# Side-chain recognition between an antibody Fv and a streptococcal DUF5082 protein

The starting design was an antibody Fv that lay across helices of its target, a DUF5082 domain-containing protein from Streptococcus. All structures and binding effects described here were computed rather than measured, and may be mistaken.

Target: MTRKEQERIEQEHYQAQMQFENFESELNAARGAINQHADYLSDLIAHAAKDAPEQNLASAYAQLAEVVEAFEEIITEKQNTLEELRYEEAKVYRKALEKTGNKSNKPFRLVCVYKWL

Starting design: VH: EVQLQESGPSLVKPSQTLSLTCSVTGDSGYILVVSWIRKFPGNKLEYMGYITRRGTTYYHPSLKSRISITRDTSKNQHYLQLSSVTTEDTATYYCANRSGSYWGEGTLVTVSA VL: DIVLTQSPATLSVTPGDSVSLSCRASQSVDNFLHWYQQKSHESPRLLIKYASQLASGIPSRFSGSGSGTDFTLSINSVETEDFGMYFCQQRQKLPYTFGGGTKLEIK

Modelled complex:
């Protein structure tokens, strides 16, 4: 009984950690792709400016910067939320292990972590 | 044309705060992200973090409790602060743009009693 | 953290030789792998970006290949100015990480 409860707690913790890793991987991949496209477009603009140095390309740079920074802010906000979820999961997990012999009902906090997005 | 230059004290005592400035010159708006990287004795490089033009930051998890990266857009300067330093923070510190196409010259900071 | 393992640690060659330097990642970094050269008392210099793209101003004797976990920097006919340290860097996942370096030295 206590051993089965401990095994369930460990399984749920493992699943939550795998979901956190998957979400973080997706966020980092999105950042990489955005940065790669931004580098490509920056090179194109710089090349065009070199061929026509009197052309004002400030608007093109400003638009690129706006898009890149908007995405960076979104990704950073989601990564901060993910860090908060990791912290809460570690806390819930530690408390669950302390109560392995306790018959009290536990909230389904670990289930909420699985479905945070 | 675009140039980055680090500046600050070369010697810092343990437990103090290391403070460095990255000055960017010759930039017509091309530098979107400034990163800080350090190179330890023995050729180990560590990516410390970055700041965007709007002030969004990222910090290496091992440094998060004691690092601060800030900027002053009117001066085109970026700042690194690392608190509670130890001799293990002795390194050459660089600022660079995101793509790594522009790097400062680097500044050696020694942490010694 | 993604660990990048560079080999060999040191590579001794004669000018004119062609060489290959290896960088292996502990997990896939897709094509987000970059190569730098650093000579004594200098800043890192970007050589190759996104695994295979030659950076601006870099001689065509440098090339990069690979994707995923196995990457190679090749130098066709090493010149005397090529001696120094070479580092790979991944920018797939934060924290971005560097390899331990390969020292290219004269034989």
């Amino acid at each position: 009984m206590t051993r089965k409860e401990q095994e369930r707690i460990e399984q749920e913790h493992y699943q939550a950690q795998m979901q956190f890793e998957n979400f973080e991987s997706e966020l980092n991949a999105a950042r990489g792709a955005i940065n790669q496209h931004a580098d490509y477009l920056s090179d194109l603009i710089a090349h065009a400016a070199k061929d026509a140095p009197e052309q004002n390309l400030a608007s093109a740079y400003a638009q690129l910067a706006e898009v890149v920074e908007a995405f960076e802010e979104i990704i950073t906000e989601k990564q901060n939320t993910l860090e908060e979820l990791r912290y809460e999961e570690a806390k819930v997990y530690r408390k669950a292990l302390e109560k392995t012999g306790n018959k009290s009902n536990k909230p389904f906090r670990l289930v909420c972590v699985y479905k945070w997005l | 044309e675009v140039q980055l230059q680090e500046s600050g004290p070369s010697l810092v005592k343990p437990s103090q705060t290391l403070s460095l400035t990255c000055s960017v010159t010759g930039d017509s708006g091309y530098i979107l992200v400034v990163s800080w990287i350090r190179k330890f004795p023995g050729n180990k490089l560590e990516y410390m973090g970055y700041i965007t033009r709007r002030g969004t930051t990222y910090y290496h998890p091992s440094l998060k409790s004691r690092i601060s990266i800030t900027r002053d857009t009117s001066k085109n300067q970026h700042y690194l602060q690392l608190s509670s330093v130890t001799t293990e923070d002795t390194a050459t510190y660089y600022c660079a743009n995101r793509s790594g196409s522009y790097w400062g010259e680097g500044t050696l900071v020694t942490v010694s009693a | 953290d993604i660990v990048l393992t560079q080999s060999p640690a040191t590579l001794s060659v004669t000018p004119g030789d062609s060489v290959s330097l290896s960088c292996r990642a502990s997990q896939s970094v897709d094509n987000f792998l970059h190569w730098y050269q650093q000579k004594s008392h200098e800043s890192p210099r970007l050589l190759i970006k996104y695994a295979s793209q030659l950076a601006s101003g870099i001689p065509s004797r440098f090339s990069g290949s690979g994707s995923g976990t196995d990457f190679t920097l090749s130098i066709n006919s090493v010149e005397t100015e090529d001696f120094g340290m070479y580092f790979c860097q991944q920018r797939q996942k934060l924290p971005y990480t560097f390899g331990g370096g390969t020292k290219l030295e004269i034989k």

Numbering is sequential along each chain. Binder residues are marked VH or VL, and unmarked residues belong to the target.

The site was largely acidic. VH Arg54 formed salt bridges with Glu66 and Glu73, VH Arg98 with Asp39, and VL Lys49 with Asp43. VH Tyr50 hydrogen-bonded to Glu72, and VL Tyr50 to Asp39. Elsewhere, VH Tyr30 rested on Tyr61, VH Leu32 on Ala65 and VL Phe32 on Gly32. Each design was compared with the parent sequence, the best found up to that point.

## VH T57D with VL F32V, Y50Q and L94R

VL Phe32 had covered Gly32, and VL Tyr50 had engaged Gln36 and Asp39. VL Leu94 only grazed Arg31, while VH Thr57 had no lasting contact. When these four replacements entered the binder, predicted affinity fell steeply, and they were discarded. No reliable placement emerged. Losing two aromatic rings may have contributed, as may putting a positive charge near Arg31.

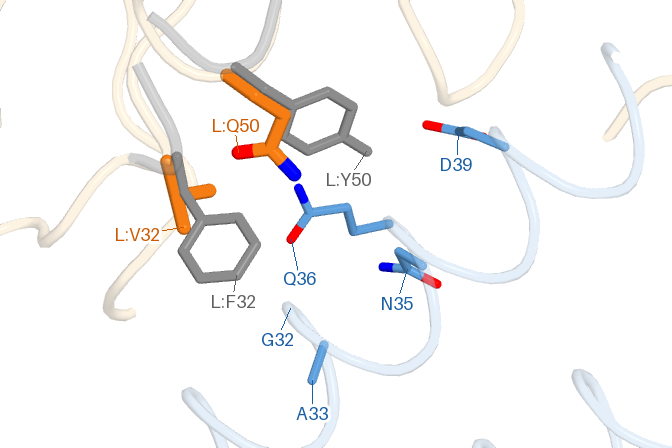
VL Y50Q and F32V, overlaid on the parent pose near Gly32, Gln36 and Asp39, with old side chains gray, new ones orange and target residues blue. Each close-up shows one of several predicted models, with close polar atoms joined by dashes; the text counts only contacts that most of the models share.

## VH R54K

VH Arg54 had bridged Glu66 and Glu73, packed on Glu69 and hydrogen-bonded to it through the backbone. Once the binder was altered by R54K, its predicted grip tightened, and this became the parent sequence. Lysine preserved the positive charge and the contacts with Glu66 and Glu69, but lost the bridge to Glu73. The contacts alone did not explain the gain.

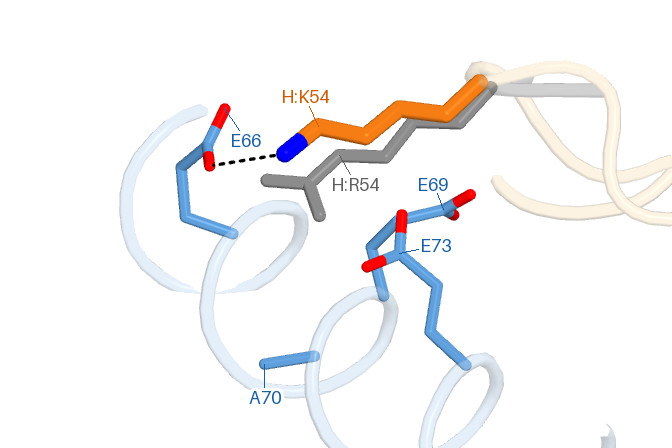
VH R54K beside Glu66, Glu69 and Glu73.

## VH S99K

VH Ser99 had brushed Asp39. With S99K, predicted binding was essentially unaffected, and the parent sequence stood. The lysine lay against Asp39 and paired with Asp43, while VH Tyr30 picked up Ala46. The cost of stripping water from the charges may have offset the new salt bridge.

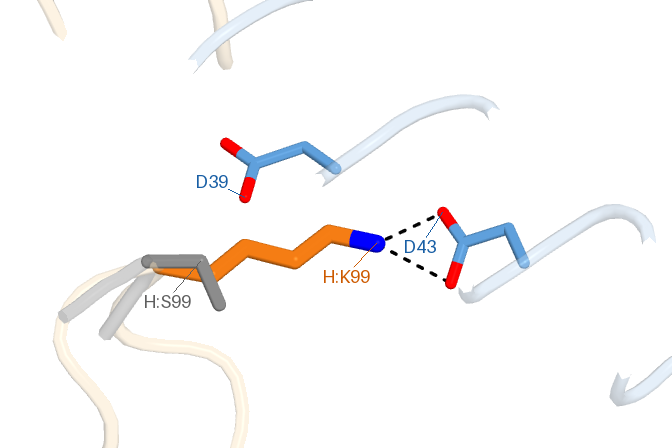
VH S99K beside Asp39 and Asp43.

## VH V33Y

VH Val33 had made no persistent contact. Its replacement, V33Y, tended to leave modelled binding alone and was not retained. The ring reached Val68 and Glu72, but this extra packing apparently added little.

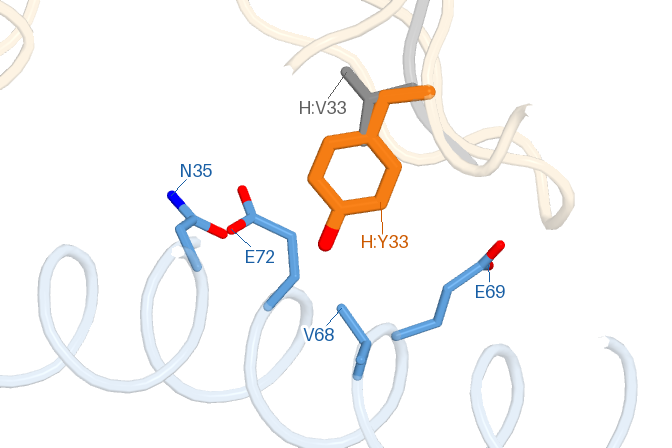
VH V33Y near Val68 and Glu72.

## VH L32V, T52I and R53F with VL F32L

VH Leu32 had packed on Ala65 and Val68, and VH Thr52 on Glu69 and Glu72, with a hydrogen bond to Glu69. VH Arg53 skimmed Ala65 and Glu69, and VL Phe32 covered Gly32. The model suggested that these replacements greatly hindered recognition, so none was kept.

VH Val32 no longer reached Val68, VH Ile52 moved to Glu73, and VH Tyr50 traded Glu72 for Thr76. VH Phe53 engaged Glu69 and VL Leu32 stayed on Gly32, but VH Lys54 lost its salt bridge. Hydrophobic side chains probably suited this cluster of carboxylates poorly.

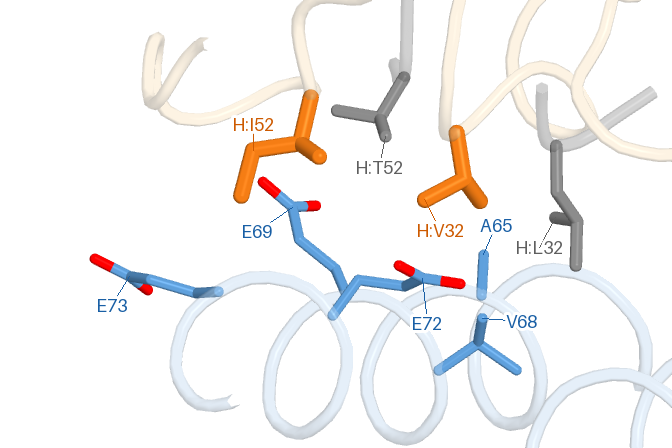
VH L32V and T52I among Ala65, Val68, Glu69, Glu72 and Glu73.

## VL L94W

In the parent sequence, VL Leu94 rested against Arg31. Adding L94W was expected to make binding far weaker, and leucine was retained. The design had no dependable pose. Although tryptophan can stack against arginine, its large ring may not have fitted here.

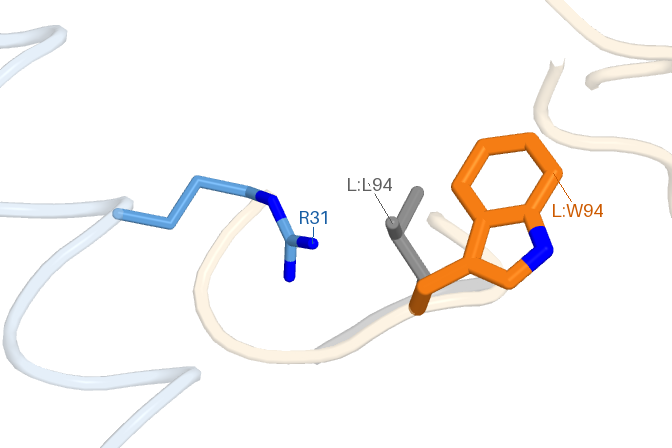
VL L94W beside Arg31, overlaid on the parent pose.

## VH G29E and R98S with VL F32L

VH Gly29 had scarcely met Tyr61, VH Arg98 had packed on Asn35 and bridged Asp39, and VL Phe32 had covered Gly32. With the three replacements in place, computed affinity dropped sharply, and the parent sequence remained. VH Glu29 and VH Tyr30 reached Ala58, and VL Leu32 held Gly32, but VH Ser98 kept no stable contact. Loss of the arginine was a plausible cause, though it was not tested alone.

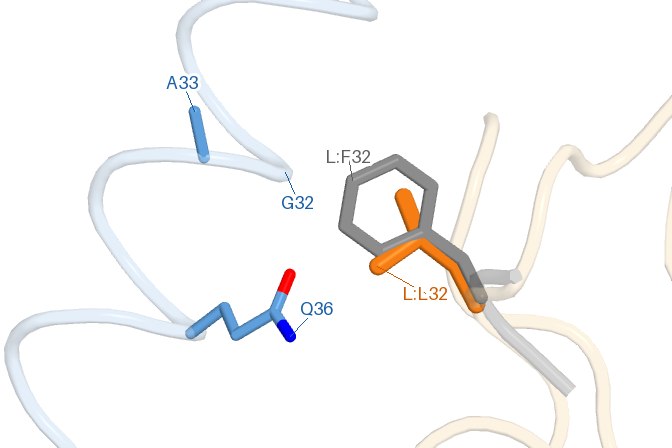
VL F32L near Gly32, Ala33 and Gln36.

## VH Y30S with VL F32Y and Q92L

VH Tyr30 had packed on Ser42 and Tyr61 and hydrogen-bonded to Asp43. VL Phe32 lay on Gly32, and VL Gln92 grazed Asn28. These alterations tightened the modelled grip, and all three passed into the parent sequence.

VL Tyr32 kept a ring over Gly32, where the absence of a side chain leaves the helix accessible, and added a hydrogen bond to the Ala33 backbone. VL Leu92 settled on Asn28, while VH Ser30 retained only Tyr61. The VL gains may have outweighed the VH losses, but the contributions could not be separated.

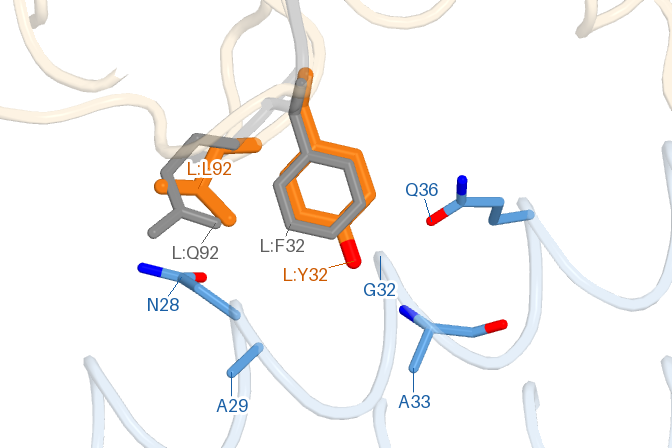
VL F32Y and Q92L near Asn28, Gly32 and Ala33.

## VH V33Y in the new parent sequence

VH Val33 still lacked a regular partner. As for V33Y in this setting, predicted binding barely changed, and valine stayed. This time the tyrosine made no lasting contact, and VH Thr56 lost its packing on Glu72. The position seemed to tolerate a ring without profiting from it.

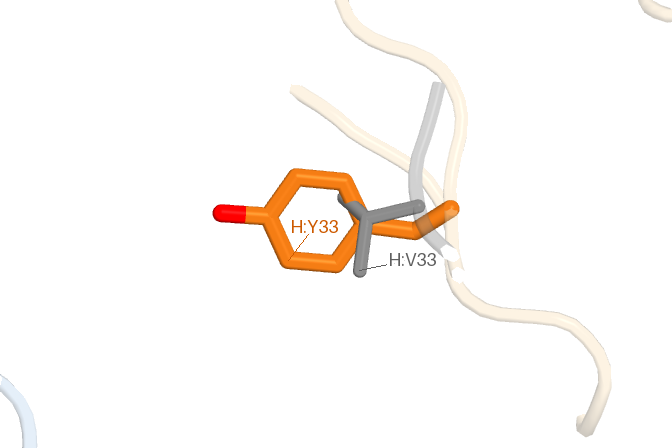
VH V33Y, with no target residue close enough to draw.

## VH R53N and R98H with VL N31I and Y32E

VH Arg53 had contacted Ala65 and Glu69, and VH Arg98 had lain on Asn35. VL Asn31 brushed Gln36, while VL Tyr32 held Gly32 and Ala33. Together, the replacements tended to worsen predicted binding severely and were dropped.

The Fv shifted, VH His98 lost steady contact, and the other new residues merely grazed the target. Removing two arginines and adding a glutamate probably weakened attraction to the acidic surface.

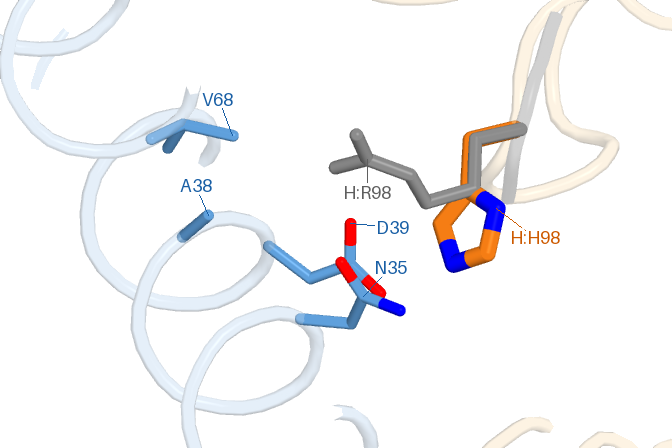
VH R98H near Asn35 and Asp39.

## VL S52N

VL Ser52 had no consistent contact with the target. The model suggested that S52N made little difference to recognition, and it was not adopted. Asparagine likewise found no partner, presumably being too far away.

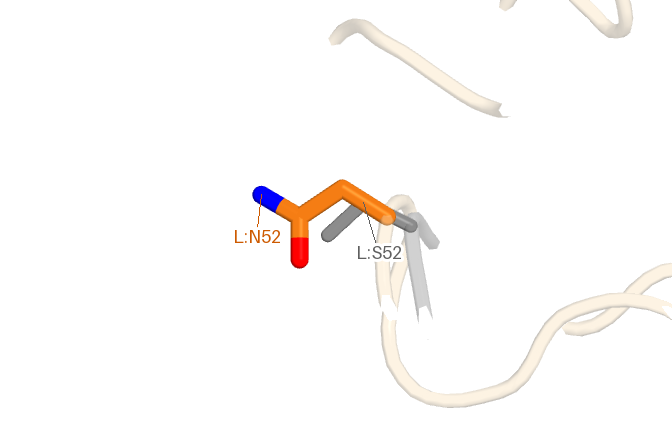
VL S52N, with no target residue near enough to show.

## VH V34Y, T52E, S99K and S101N

VH Thr52 had hydrogen-bonded to Glu69 and packed on it and Glu72. VH Ser99 skimmed Asp39, while VH Val34 and VH Ser101 had no regular partners. Adding these replacements was predicted to make binding tighter, and the design became the parent sequence.

VH Lys99 packed on Asp39 and bridged Asp43, and VL Tyr32 and VL Tyr50 gained packing on Gln36 and Asp39, respectively. VH Tyr34 and VH Asn101 stayed out of contact. However, VH Glu52 sat near the like charges of Glu69 and Glu72, and VH Tyr50 and VH Thr56 stopped packing on Glu72. Since S99K alone had been neutral in an earlier parent, no single replacement could be credited.

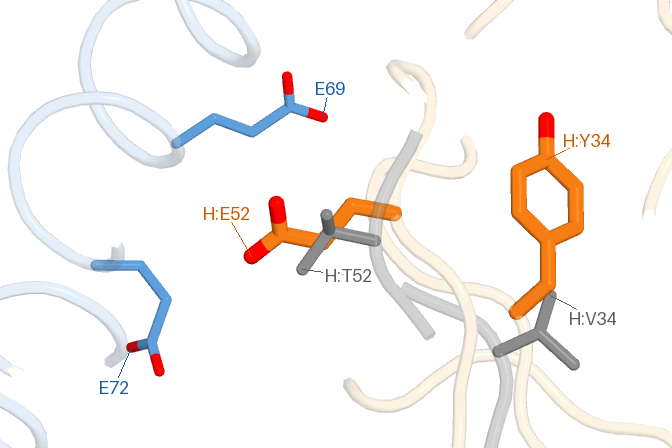
VH T52E and V34Y, with Glu69 and Glu72.

## VL Y32P, Y50D and L94M

VL Tyr32 had engaged Gly32, Ala33 and Gln36, VL Tyr50 had held Gln36 and Asp39, and VL Leu94 had rested on Arg31. When the three were replaced, predicted affinity fell heavily, and the design was set aside.

VL Pro32 and VL Asp50 made no stable contacts. The Fv moved, bringing VL Met94 to Gln55 and Ala58 and breaking several VH contacts with Glu69. Both rings were gone, and the aspartate may have been repelled by Asp39.

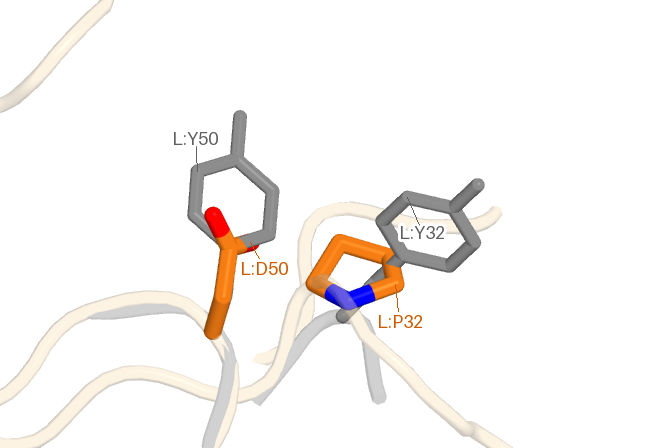
VL Y32P and Y50D, with the parent overlaid on the new pose and no target residue within drawing range.

## VH L32N and R98Y with VL Y96F

VH Leu32 had packed on Leu64 and Ala65. VH Arg98 hydrogen-bonded to Asn35 and bridged Asp39, while VL Tyr96 brushed Arg31 and Asn35. Altering these residues greatly loosened the computed grip, so the parent sequence stood.

In a shifted pose, VH Asn32 bonded to the Ala65 backbone, while VH Tyr98 and VL Phe96 made only glancing contacts. New hydrogen bonds to Thr76 apparently failed to compensate for the lost salt bridge and hydrophobic packing.

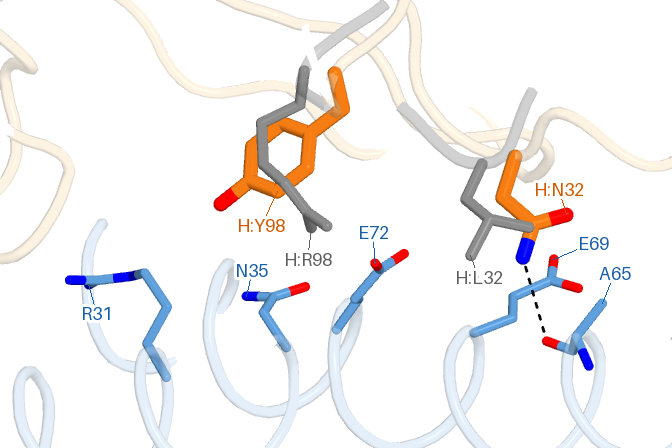
VH L32N and R98Y near Asn35, Ala65 and Glu69, with the parent overlaid on the new pose.

## VH K99S with VL Y32K and Y50H

VH Lys99 had engaged Asp39 and Asp43, while VL Tyr32 and VL Tyr50 had covered the stretch from Gly32 to Asp39. With these replacements, predicted binding suffered badly, and they were rejected.

The Fv adopted a different pose, with VH Ser99 bonded to Glu69, VL His50 bonded to Glu66 and VL Lys32 unengaged. Because serine at VH 99 had been tolerated before, losing the tyrosines was the likelier cause.

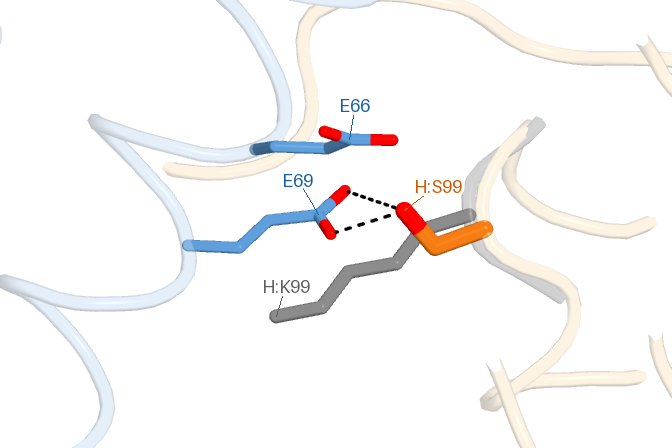
VH K99S near Glu66 and Glu69, with the parent overlaid on the new pose.

## What the predictions favored

The best design carried VH Y30S, V34Y, T52E, R54K, S99K and S101N, with VL F32Y and Q92L. Its interface was modelled with confidence, and its predicted binding far exceeded that of the starting design.

Final design: VH: EVQLQESGPSLVKPSQTLSLTCSVTGDSGSILVYSWIRKFPGNKLEYMGYIERKGTTYYHPSLKSRISITRDTSKNQHYLQLSSVTTEDTATYYCANRKGNYWGEGTLVTVSA VL: DIVLTQSPATLSVTPGDSVSLSCRASQSVDNYLHWYQQKSHESPRLLIKYASQLASGIPSRFSGSGSGTDFTLSINSVETEDFGMYFCQQRLKLPYTFGGGTKLEIK

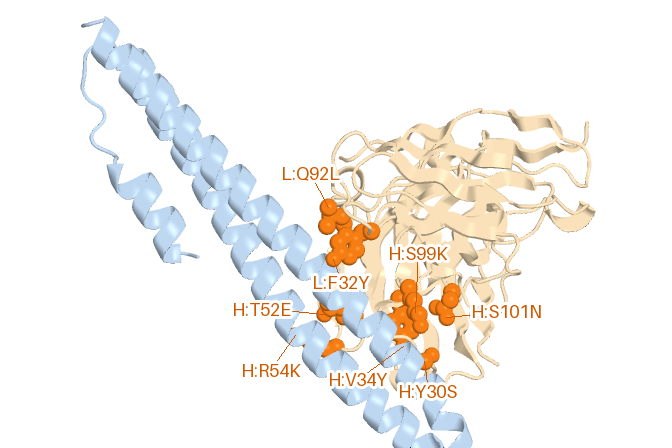
The final complex, with the target pale blue, the binder pale orange and side chains that differ from the start as orange spheres.

The predictions favored positive side chains facing the target's acidic residues: VH Arg98 at Asp39, VL Lys49 and VH Lys99 at Asp43, and VH Lys54, which finally paired with Glu73. Lysine outperformed arginine at VH 54, but extra salt bridges did not guarantee a gain, and VH Glu52 showed that a like charge could be tolerated.

They also favored tyrosines at VL 32 and VL 50, covering Gly32, Gln36 and Asp39 while donating hydrogen bonds. Leucines supplied packing at VH 32, on Leu64 and Ala65, and at VL 92 and VL 94, on Asn28 and Arg31. The replacements tried at VH 33 and VL 52 offered nothing.

The clearest thing to avoid was tryptophan at VL 94. Every design that gave up VH Arg98, VH Leu32 or the aromatic ring at VL 32 or VL 50 was also predicted to bind far worse, although each of those losses came with other replacements.